# A nanobody against a Chloroflexota acyltransferase domain protein

The target is a phospholipid/glycerol acyltransferase domain-containing protein from unclassified Chloroflexota, and the binder is a 122-residue nanobody.

Target sequence: MTDAGPIESSITPLISVLTFGGRVFARAMSRVAIEGAIDEIPREGPVILAANHASNLDGVVLGAWLTPGLGRRIHWLGKKELFAWPLVGWAAANGGVHPVDRGAADVEAFRLAQRILDEGHILFVFPEGTRSPDGALQQAQDGVAVLALRTGAPIVPLAIAGSNRVWPRGQKLPHPGGHVTVRVGRPFRPTALLPPGTSRRTAKGLVTTMIMERIAALLPPSQRGAYTATTPTSGVAPADIRTSAPTEA

Starting design: EVQLVESGGGVVQPGGSLRLSCAASGFIFSNNAMYWYRQAAGIERELIASIGSFGRTHYADSVKGRFTISRDNSENTMYLQMNSLRAEDTGLYYCVKPVLSPRDPNKARYVWGQGTLVTVSS

Co-folded model of the target and the binder:
């Protein structure tokens, strides 16, 4: 992978067929809508697309609804096991999905992700790392933040709402019906928003929060999970309660 | 115009506590991340705590476990509860928010309060 020639990023007729097939499949399962700042997604240069993840349907919907408007191939990192399925594996291999071994200390996957961005391409990531069991946004892993900090790539936050009702985690087959909405946020560069004097350790956490809060803002309140703004005393230090009478009521 | 006004600073002995407040106006407070910075003499300003619009918090290693950032969106106020204060916590504490340029969304300026002085001395 790291020693190969330039990463192919053109839209081929096969990718157009796969995009159409993905739309047919998803529309057989649900009504799909896409909203927001689609036209603001950068037309050239590296881009990180970052979305919540709650369903097997998410990759199909996001890929199929974003690709025609972009005119650029979206690159994904997918589990090696995905490629073992006959039709799904073939579609993934030809649709811009790069197989990775997602074991602990996945250095090779991170290097591939960084290379995709360094070559000026679109990388899609799910910052949560796995599908949400209940459809609500989970705490993210810091890998996306590290990529953004190292590459300077802009991030486009995305939300997909309702897919968890169509194909919940843990189900072998989708349950047709309902609505799936993709919302596209405005691009931003986390490095441009970091204040001076931010340590590298703090920057990673801040960028993760910047990304995830923008995703949360695009989700309905019922799907915001770990990013719900309703806990006014969450920062109170419990080890010395006697010295800090609650300042918020 | 955007205004950030800090209060609650003062002189305290080591091991003591203080609670800083930042009253905010001139923008939609609930939609904005907010920051606390401190500046000790001869040192550049340091980000010590942040709170996102949805309440996610981050802390510098030097204050983690001792300081607690919080916000009250109904009062447009951010707080910093400082416990177990040490001499190295002495400095000027600033409430800060970034402001994105309308003409270039990849540039940020920062609105700073005037600061509130915290002195930890025995």
């Amino acid at each position: 992978m790291t020693d190969a020639g330039p990463i192919e990023s053109s839209i081929t007729p096969l990718i157009s067929v796969l995009t159409f097939g993905g739309r047919v499949f998803a529309r057989a399962m649900s009504r799909v809508a896409i909203e927001g700042a689609i036209d603001e997604i950068p037309r050239e240069g590296p881009v990180i697309l970052a979305a919540n993840h709650a369903s097997n349907l998410d990759g199909v919907v996001l890929g199929a609804w974003l690709t025609p408007g972009l005119g650029r191939r979206i690159h994904w990192l997918g589990k090696k096991e995905l490629f073992a399925w006959p039709l799904v594996g073939w579609a993934a291999a030809n649709g811009g999905v790069h197989p990775v071994d997602r074991g602990a200390a996945d250095v090779e996957a991170f290097r591939l992700a960084q290379r995709i961005l360094d070559e000026g391409h679109i990388l899609f990531v799910f910052p949560e790392g796995t599908r949400s069991p209940d459809g609500a946004l989970q705490q993210a892993q810091d890998g996306v933040a590290v990529l953004a900090l190292r590459t300077g790539a802009p991030i486009v936050p995305l939300a997909i709402a309702g897919s968890n009702r169509v194909w919940p985690r843990g189900q072998k087959l989708p349950h047709p019906g309902g609505h799936v909405t993709v919302r596209v946020g405005r691009p931003f560069r986390p490095t441009a928003l970091l204040p001076p004097g931010t340590s590298r350790r703090t920057a990673k956490g801040l960028v993760t929060t910047m990304i995830m809060e923008r995703i949360a803002a695009l989700l309905p309140p019922s799907q915001r999970g770990a990013y719900t703004a309703t806990t006014p005393t969450s920062g109170v230090a419990p080890a010395d309660i006697r010295t800090s009478a609650p300042t918020e009521a | 115009e955007v205004q950030l006004v800090e209060s609650g600073g003062g002189v305290v002995q080591p091991g003591g506590s203080l609670r800083l407040s930042c009253a905010a106006s001139g923008f939609i407070f609930s939609n904005n991340a907010m920051y606390w910075y401190r500046q000790a003499a001869g040192i550049e300003r340091e980000l010590i705590a942040s709170i996102g619009s949805f309440g996610r918090t981050h802390y510098a290693d030097s204050v983690k476990g001792r300081f607690t950032i919080s916000r009250d969106n109904s009062e447009n106020t951010m707080y910093l509860q400082m416990n177990s204060l040490r001499a190295e916590d002495t400095g000027l504490y600033y409430c800060v928010k970034p402001v994105l340029s309308p003409r270039d969304p990849n540039k940020a300026r920062y609105v700073w309060g005037q600061g509130t002085l915290v002195t930890v001395s025995s």

Numbering runs sequentially along each chain, without an antibody scheme, so any residue above 122 is the target's. Nothing here is measured in the lab: the structures and the effects of mutations are all computed predictions.

The starting design lays CDR2 along a target helix. Binder H58 meets G205, L206 and T209, S53 and the backbone of F54 hydrogen-bond to E213, and F54 and R56 reach Y227. CDR3 covers a second stretch, with N106 at target R189, L100 at L193 and Y110 at L194 to P196. From the framework, Y37 bonds to the backbone of P196, L47 touches T198, and D61 forms a salt bridge with R201.

## CDR2 and the target's proline loop

The first mutant is R56I+Y110L. R56 lies against target Q139, T209 and Y227, while Y110 covers P195 and P196 and hydrogen-bonds to the backbone of L194. The pair is predicted to be deleterious, so the starting sequence remains the working design. In a shifted pose, I56 loses Q139 and L110 keeps only P195. Reduced contact at either site could be responsible.

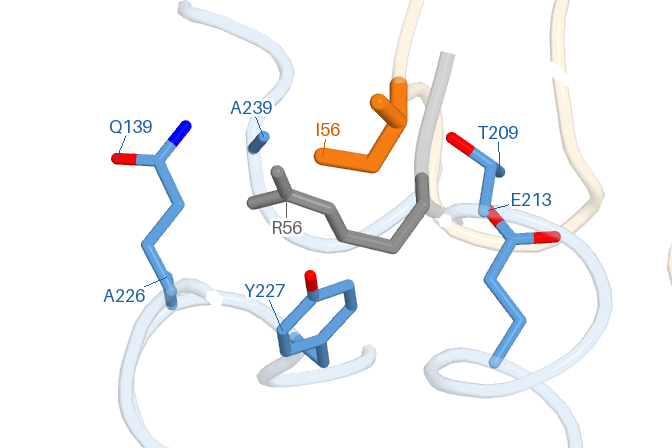
R56I is shown near target Q139, T209, E213 and Y227, with the old side chain gray, the new one orange and target residues blue. These views use one predicted model apiece and draw its polar contacts as dashes; only those that persist from model to model count as bonds in the text.

S50Y+F54I+Y110N alters Y110 again, along with S50, which grazes target L206, and F54, which nestles among E213, A216, A217, R224, Y227 and A229. The prediction is strongly deleterious. The mutant cannot be placed reliably, so its contacts are unknown. Losing two aromatic rings is a plausible cause, as is crowding at position 50.

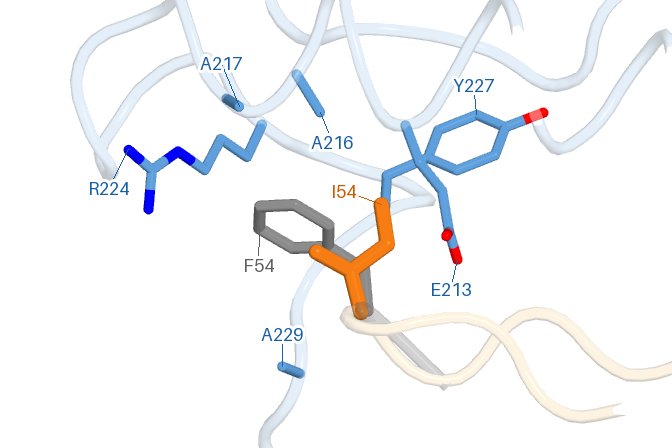
F54I is overlaid on the earlier pose, among target E213, A216, A217, R224 and Y227.

In G52Y+F54M+Y110L, the same two aromatics change together with G52, which just reaches target E213. This too is predicted to be strongly deleterious, and no dependable pose emerges. A tyrosine may not fit where glycine sits, but its effect cannot be separated from the loss of the rings.

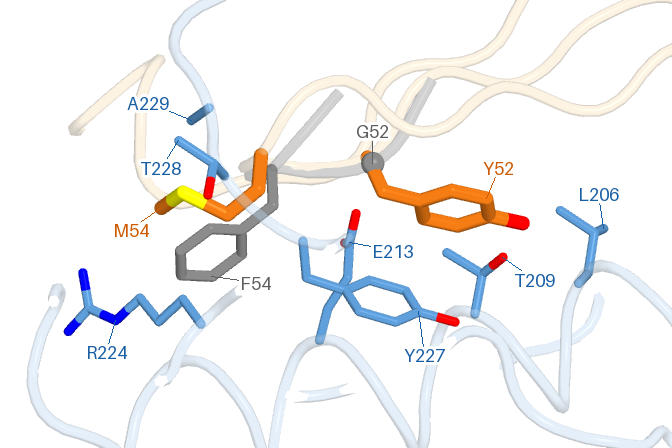
F54M and G52Y are overlaid on the earlier pose, near target L206, T209, E213 and Y227.

Y110F removes only the hydroxyl from the residue that bonds to the backbone of target L194 and rests on the prolines. It is predicted to be beneficial and enters the working design. The pose adjusts, the hydrogen bond goes, and F110 lies against L193, L194, P195 and P196. This leucine- and proline-rich surface seems to reward a nonpolar ring more than the polar bond.

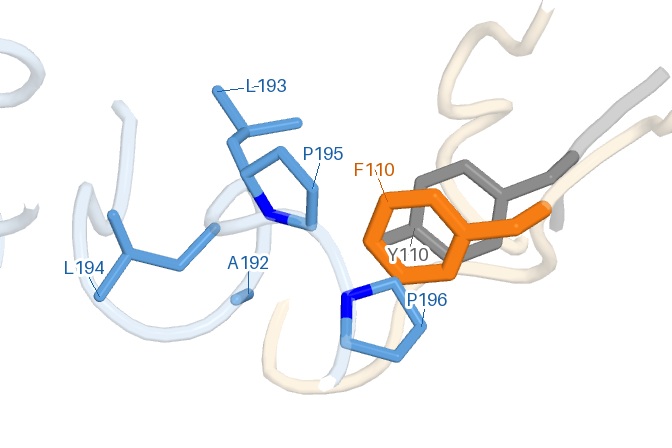
Y110F is shown beside target L193, L194, P195 and P196.

## The CDR1 edge and the helix beneath CDR2

N31D puts a negative charge on a CDR1 residue that only brushes target P238 and A239. Its predicted effect is neutral, and N31 stays. The pose moves and D31 has no lasting partner, consistent with a position at the rim of the interface.

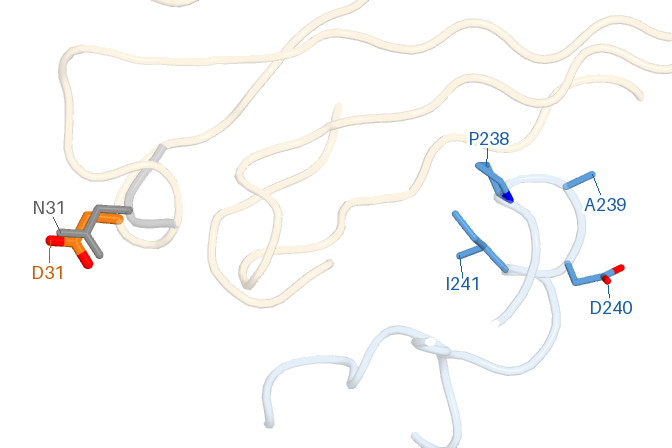
N31D is shown near target P238, A239, D240 and I241.

Next comes F54G+R56F+K107W. F54 fills its site between target E213 and Y227, and K107 skims A192. R56 now touches T209 and Y227 and hydrogen-bonds to Q139 and the backbone of A226. The combination is predicted to be strongly deleterious, leaving no trustworthy pose. Glycine would vacate the F54 site, a likely cost, though either new aromatic could also interfere.

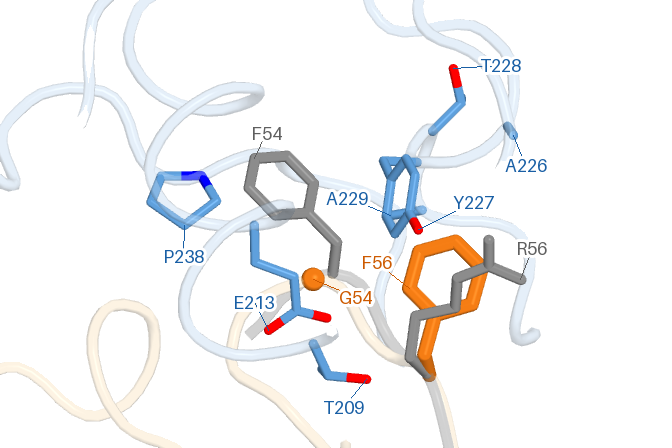
R56F and F54G are overlaid on the earlier pose, near target T209, E213, A226 and Y227.

H58N+P98M changes both contact regions. H58 rests on target G205 and L206, bonding to the G205 backbone and to T209, while P98 sits against L193. Predicted to be beneficial, both mutations join Y110F in the working design. N58 keeps the histidine's contacts except the G205 hydrogen bond, and M98 hardly reaches L193. As the pose shifts, binder P105 gains R186, and N106 gains F188 and a bond to the R189 backbone, while Y35 leaves L206 and Y37 leaves P195. The benefit may come from reseating CDR3, but neither mutation can be credited alone.

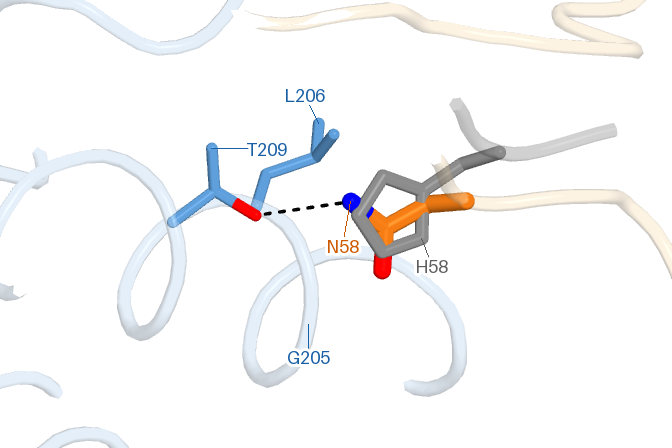
H58N is shown against target G205, L206 and T209.

## The aromatic contacts and the CDR3 tip

F54T+F110M replaces the ring between target E213 and Y227 and the ring over L194, P195 and P196. A strongly deleterious effect is predicted, with the binder's placement uncertain. A small threonine and a flexible methionine probably cannot together replace two broad, rigid surfaces.

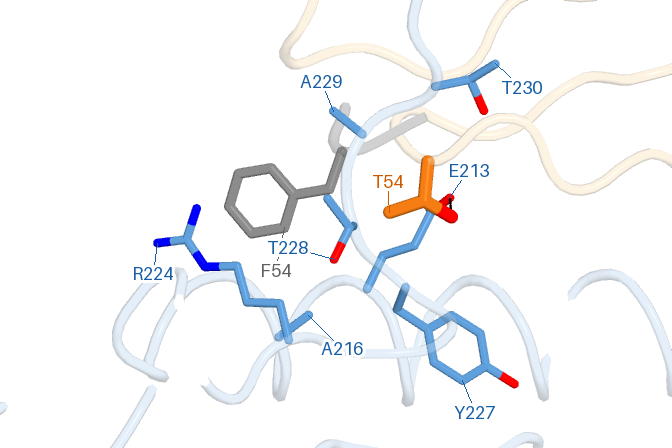
F54T is shown among target E213, A216, R224 and Y227.

P105Y changes the CDR3 proline that leans on target R186. On its own, it is predicted to be strongly deleterious. Y105 still touches R186, but in the altered pose binder N106 loses F188 while L47 picks up T198. These modest changes hardly explain so large a penalty; proline may hold the loop in a useful shape.

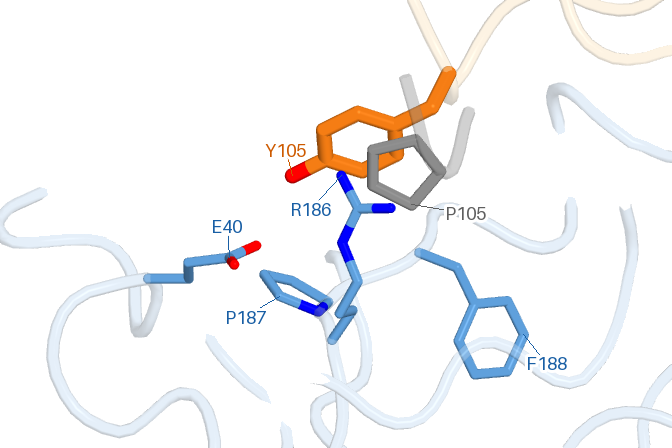
P105Y is shown beside target R186, P187 and F188.

R56G+V99L+F110H involves R56, which now touches only target Y227, V99, which has no stable contact, and F110 on the proline loop. The mutant is predicted to be strongly deleterious. The binder moves, and the backbones of G55 and G56 bond to E213, but H110 loses L194 and binder L100 loses L193. L99 remains unengaged. The new bonds apparently fail to offset poorer nonpolar packing, although glycine could also loosen CDR2.

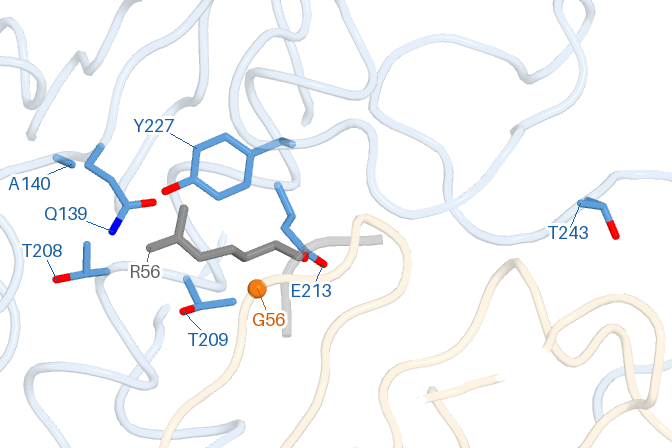
R56G is shown near target Q139, T209, E213 and Y227.

F54W+L100M+P105T changes F54 in its site by target E213, L100 on L193 and P105 on R186. Again the prediction is strongly deleterious. All three replacements keep those partners, and T105 adds a bond to the P187 backbone, while the shifted pose takes binder F110 off L194. The contacts explain little here. Losing P105 would fit the P105Y result, but tryptophan's bulk or methionine's flexibility may also matter.

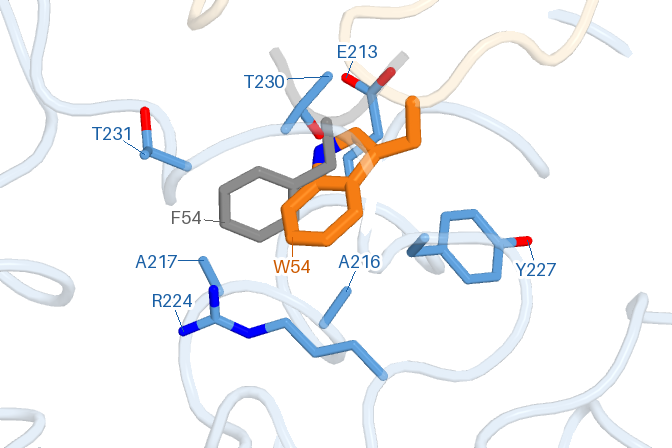
F54W is shown among target E213, A216, A217, R224 and Y227.

## CDR1 and the neighborhood of target E213

N31R places a long, positive side chain where the working design has no persistent target contact. It is predicted to be strongly deleterious. R31 finds no steady partner either, yet the pose changes: binder F110 loses L194, while Y37 gains P195 and L47 gains T198. The effect seems indirect, and its cause is unclear.

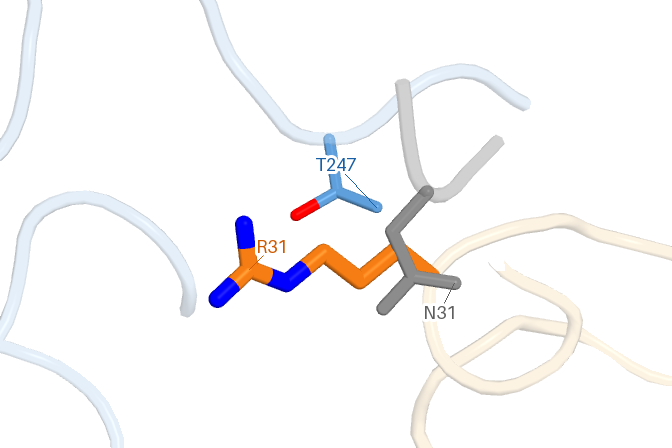
N31R is shown with target T247.

N31R+N32D+R56T combines that arginine with mutations at N32, also without a steady partner, and R56, which rests on target Y227. This set is predicted to be beneficial, and all three are carried forward. In the new pose, R31 and D32 make no lasting target contact, while T56 packs against T209 and E213 and hydrogen-bonds to E213 through both backbone and side chain. A short hydroxyl donor suits that carboxylate, and D32 may offset the charge of R31. Neither idea is tested separately, but at least one companion mutation overcomes the penalty of N31R alone.

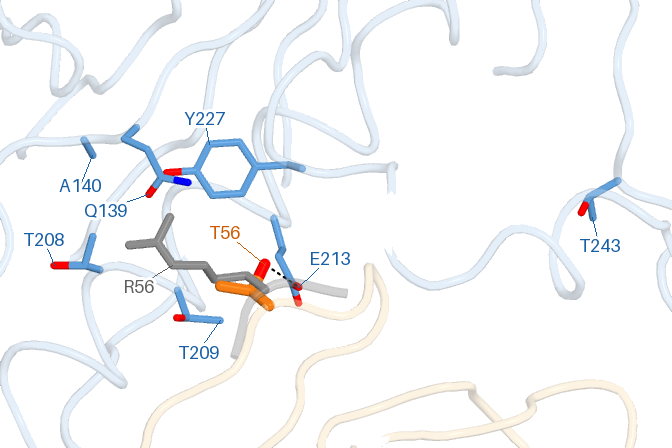
R56T is shown near target Q139, T209, E213 and Y227.

## The proline loop and the site beside target Y227

In Y35N+K107T+F110Y, the original Y35 contacts target P195 and L206, K107 grazes L193, and F110 covers L194 to P196. The result is predicted to be strongly deleterious. With the pose displaced, N35 barely reaches P195, T107 stays marginal, and binder W112 loses P196. Y110 keeps the prolines but trades packing on L194 for a bond to the L193 backbone. This agrees with the earlier preference for phenylalanine, though removing the Y35 ring may cost as much or more.

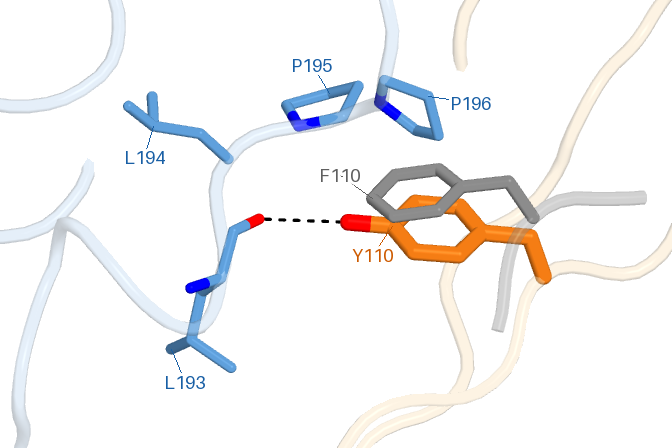
F110Y is shown beside target L193, L194, P195 and P196.

F54Y adds a hydroxyl to the ring lying among target E213, A216, A217, R224, Y227 and T228. The mutation is predicted to be neutral, so F54 stays. Y54 keeps those contacts and adds A229, while a change in pose separates binder W112 from P196. The site appears to accept the hydroxyl without profiting from it.

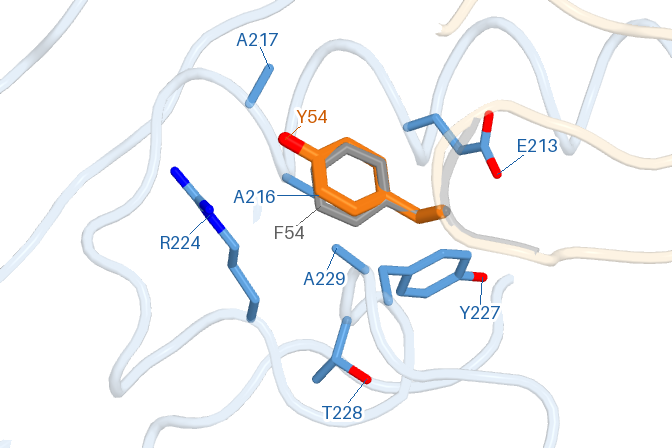
F54Y is shown with the earlier binder overlaid on the new pose, among target E213, A216, R224, Y227 and A229.

## The whole interface

The best design carries N31R+N32D+R56T+H58N+P98M+Y110F. It is predicted to be far better than the start, and its interface is modelled with confidence.

Final design: EVQLVESGGGVVQPGGSLRLSCAASGFIFSRDAMYWYRQAAGIERELIASIGSFGTTNYADSVKGRFTISRDNSENTMYLQMNSLRAEDTGLYYCVKMVLSPRDPNKARFVWGQGTLVTVSS

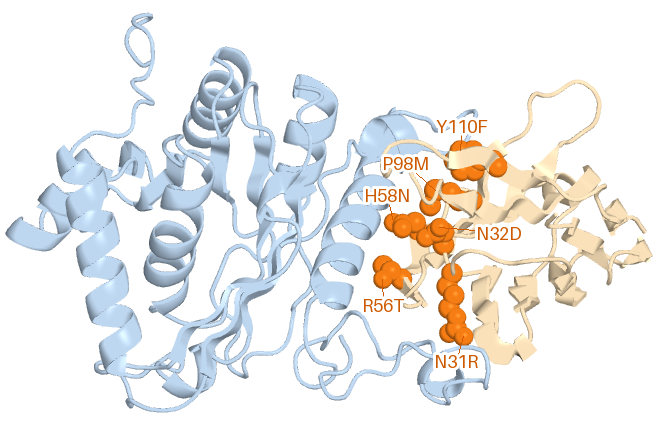
The final complex is shown with the target pale blue, the binder pale orange and side chains that differ from the start as orange spheres.

The predictions favor an aromatic ring at each of two binder positions. Position 54 takes phenylalanine or tyrosine between target E213 and Y227, and position 110 prefers phenylalanine on L194 to P196, with binder Y35, Y37, L100 and W112 around that patch. Along the target helix, the favored design uses short polar side chains: S53 and T56 bond to E213, and N58 to T209, while D61 pairs with R201. In CDR3, proline at 105 meets R186, and N106 engages F188 and R189.

The predictions argue against replacing P105, introducing R31 alone, or putting aliphatic or polar residues in place of the rings at 54 and 110, although that last warning rests on combined mutants. H58N+P98M and N31R+N32D+R56T are supported only as sets and are best kept together. On this target, an added hydrogen bond is not predicted to pay when it comes with less nonpolar packing on L193 and L194.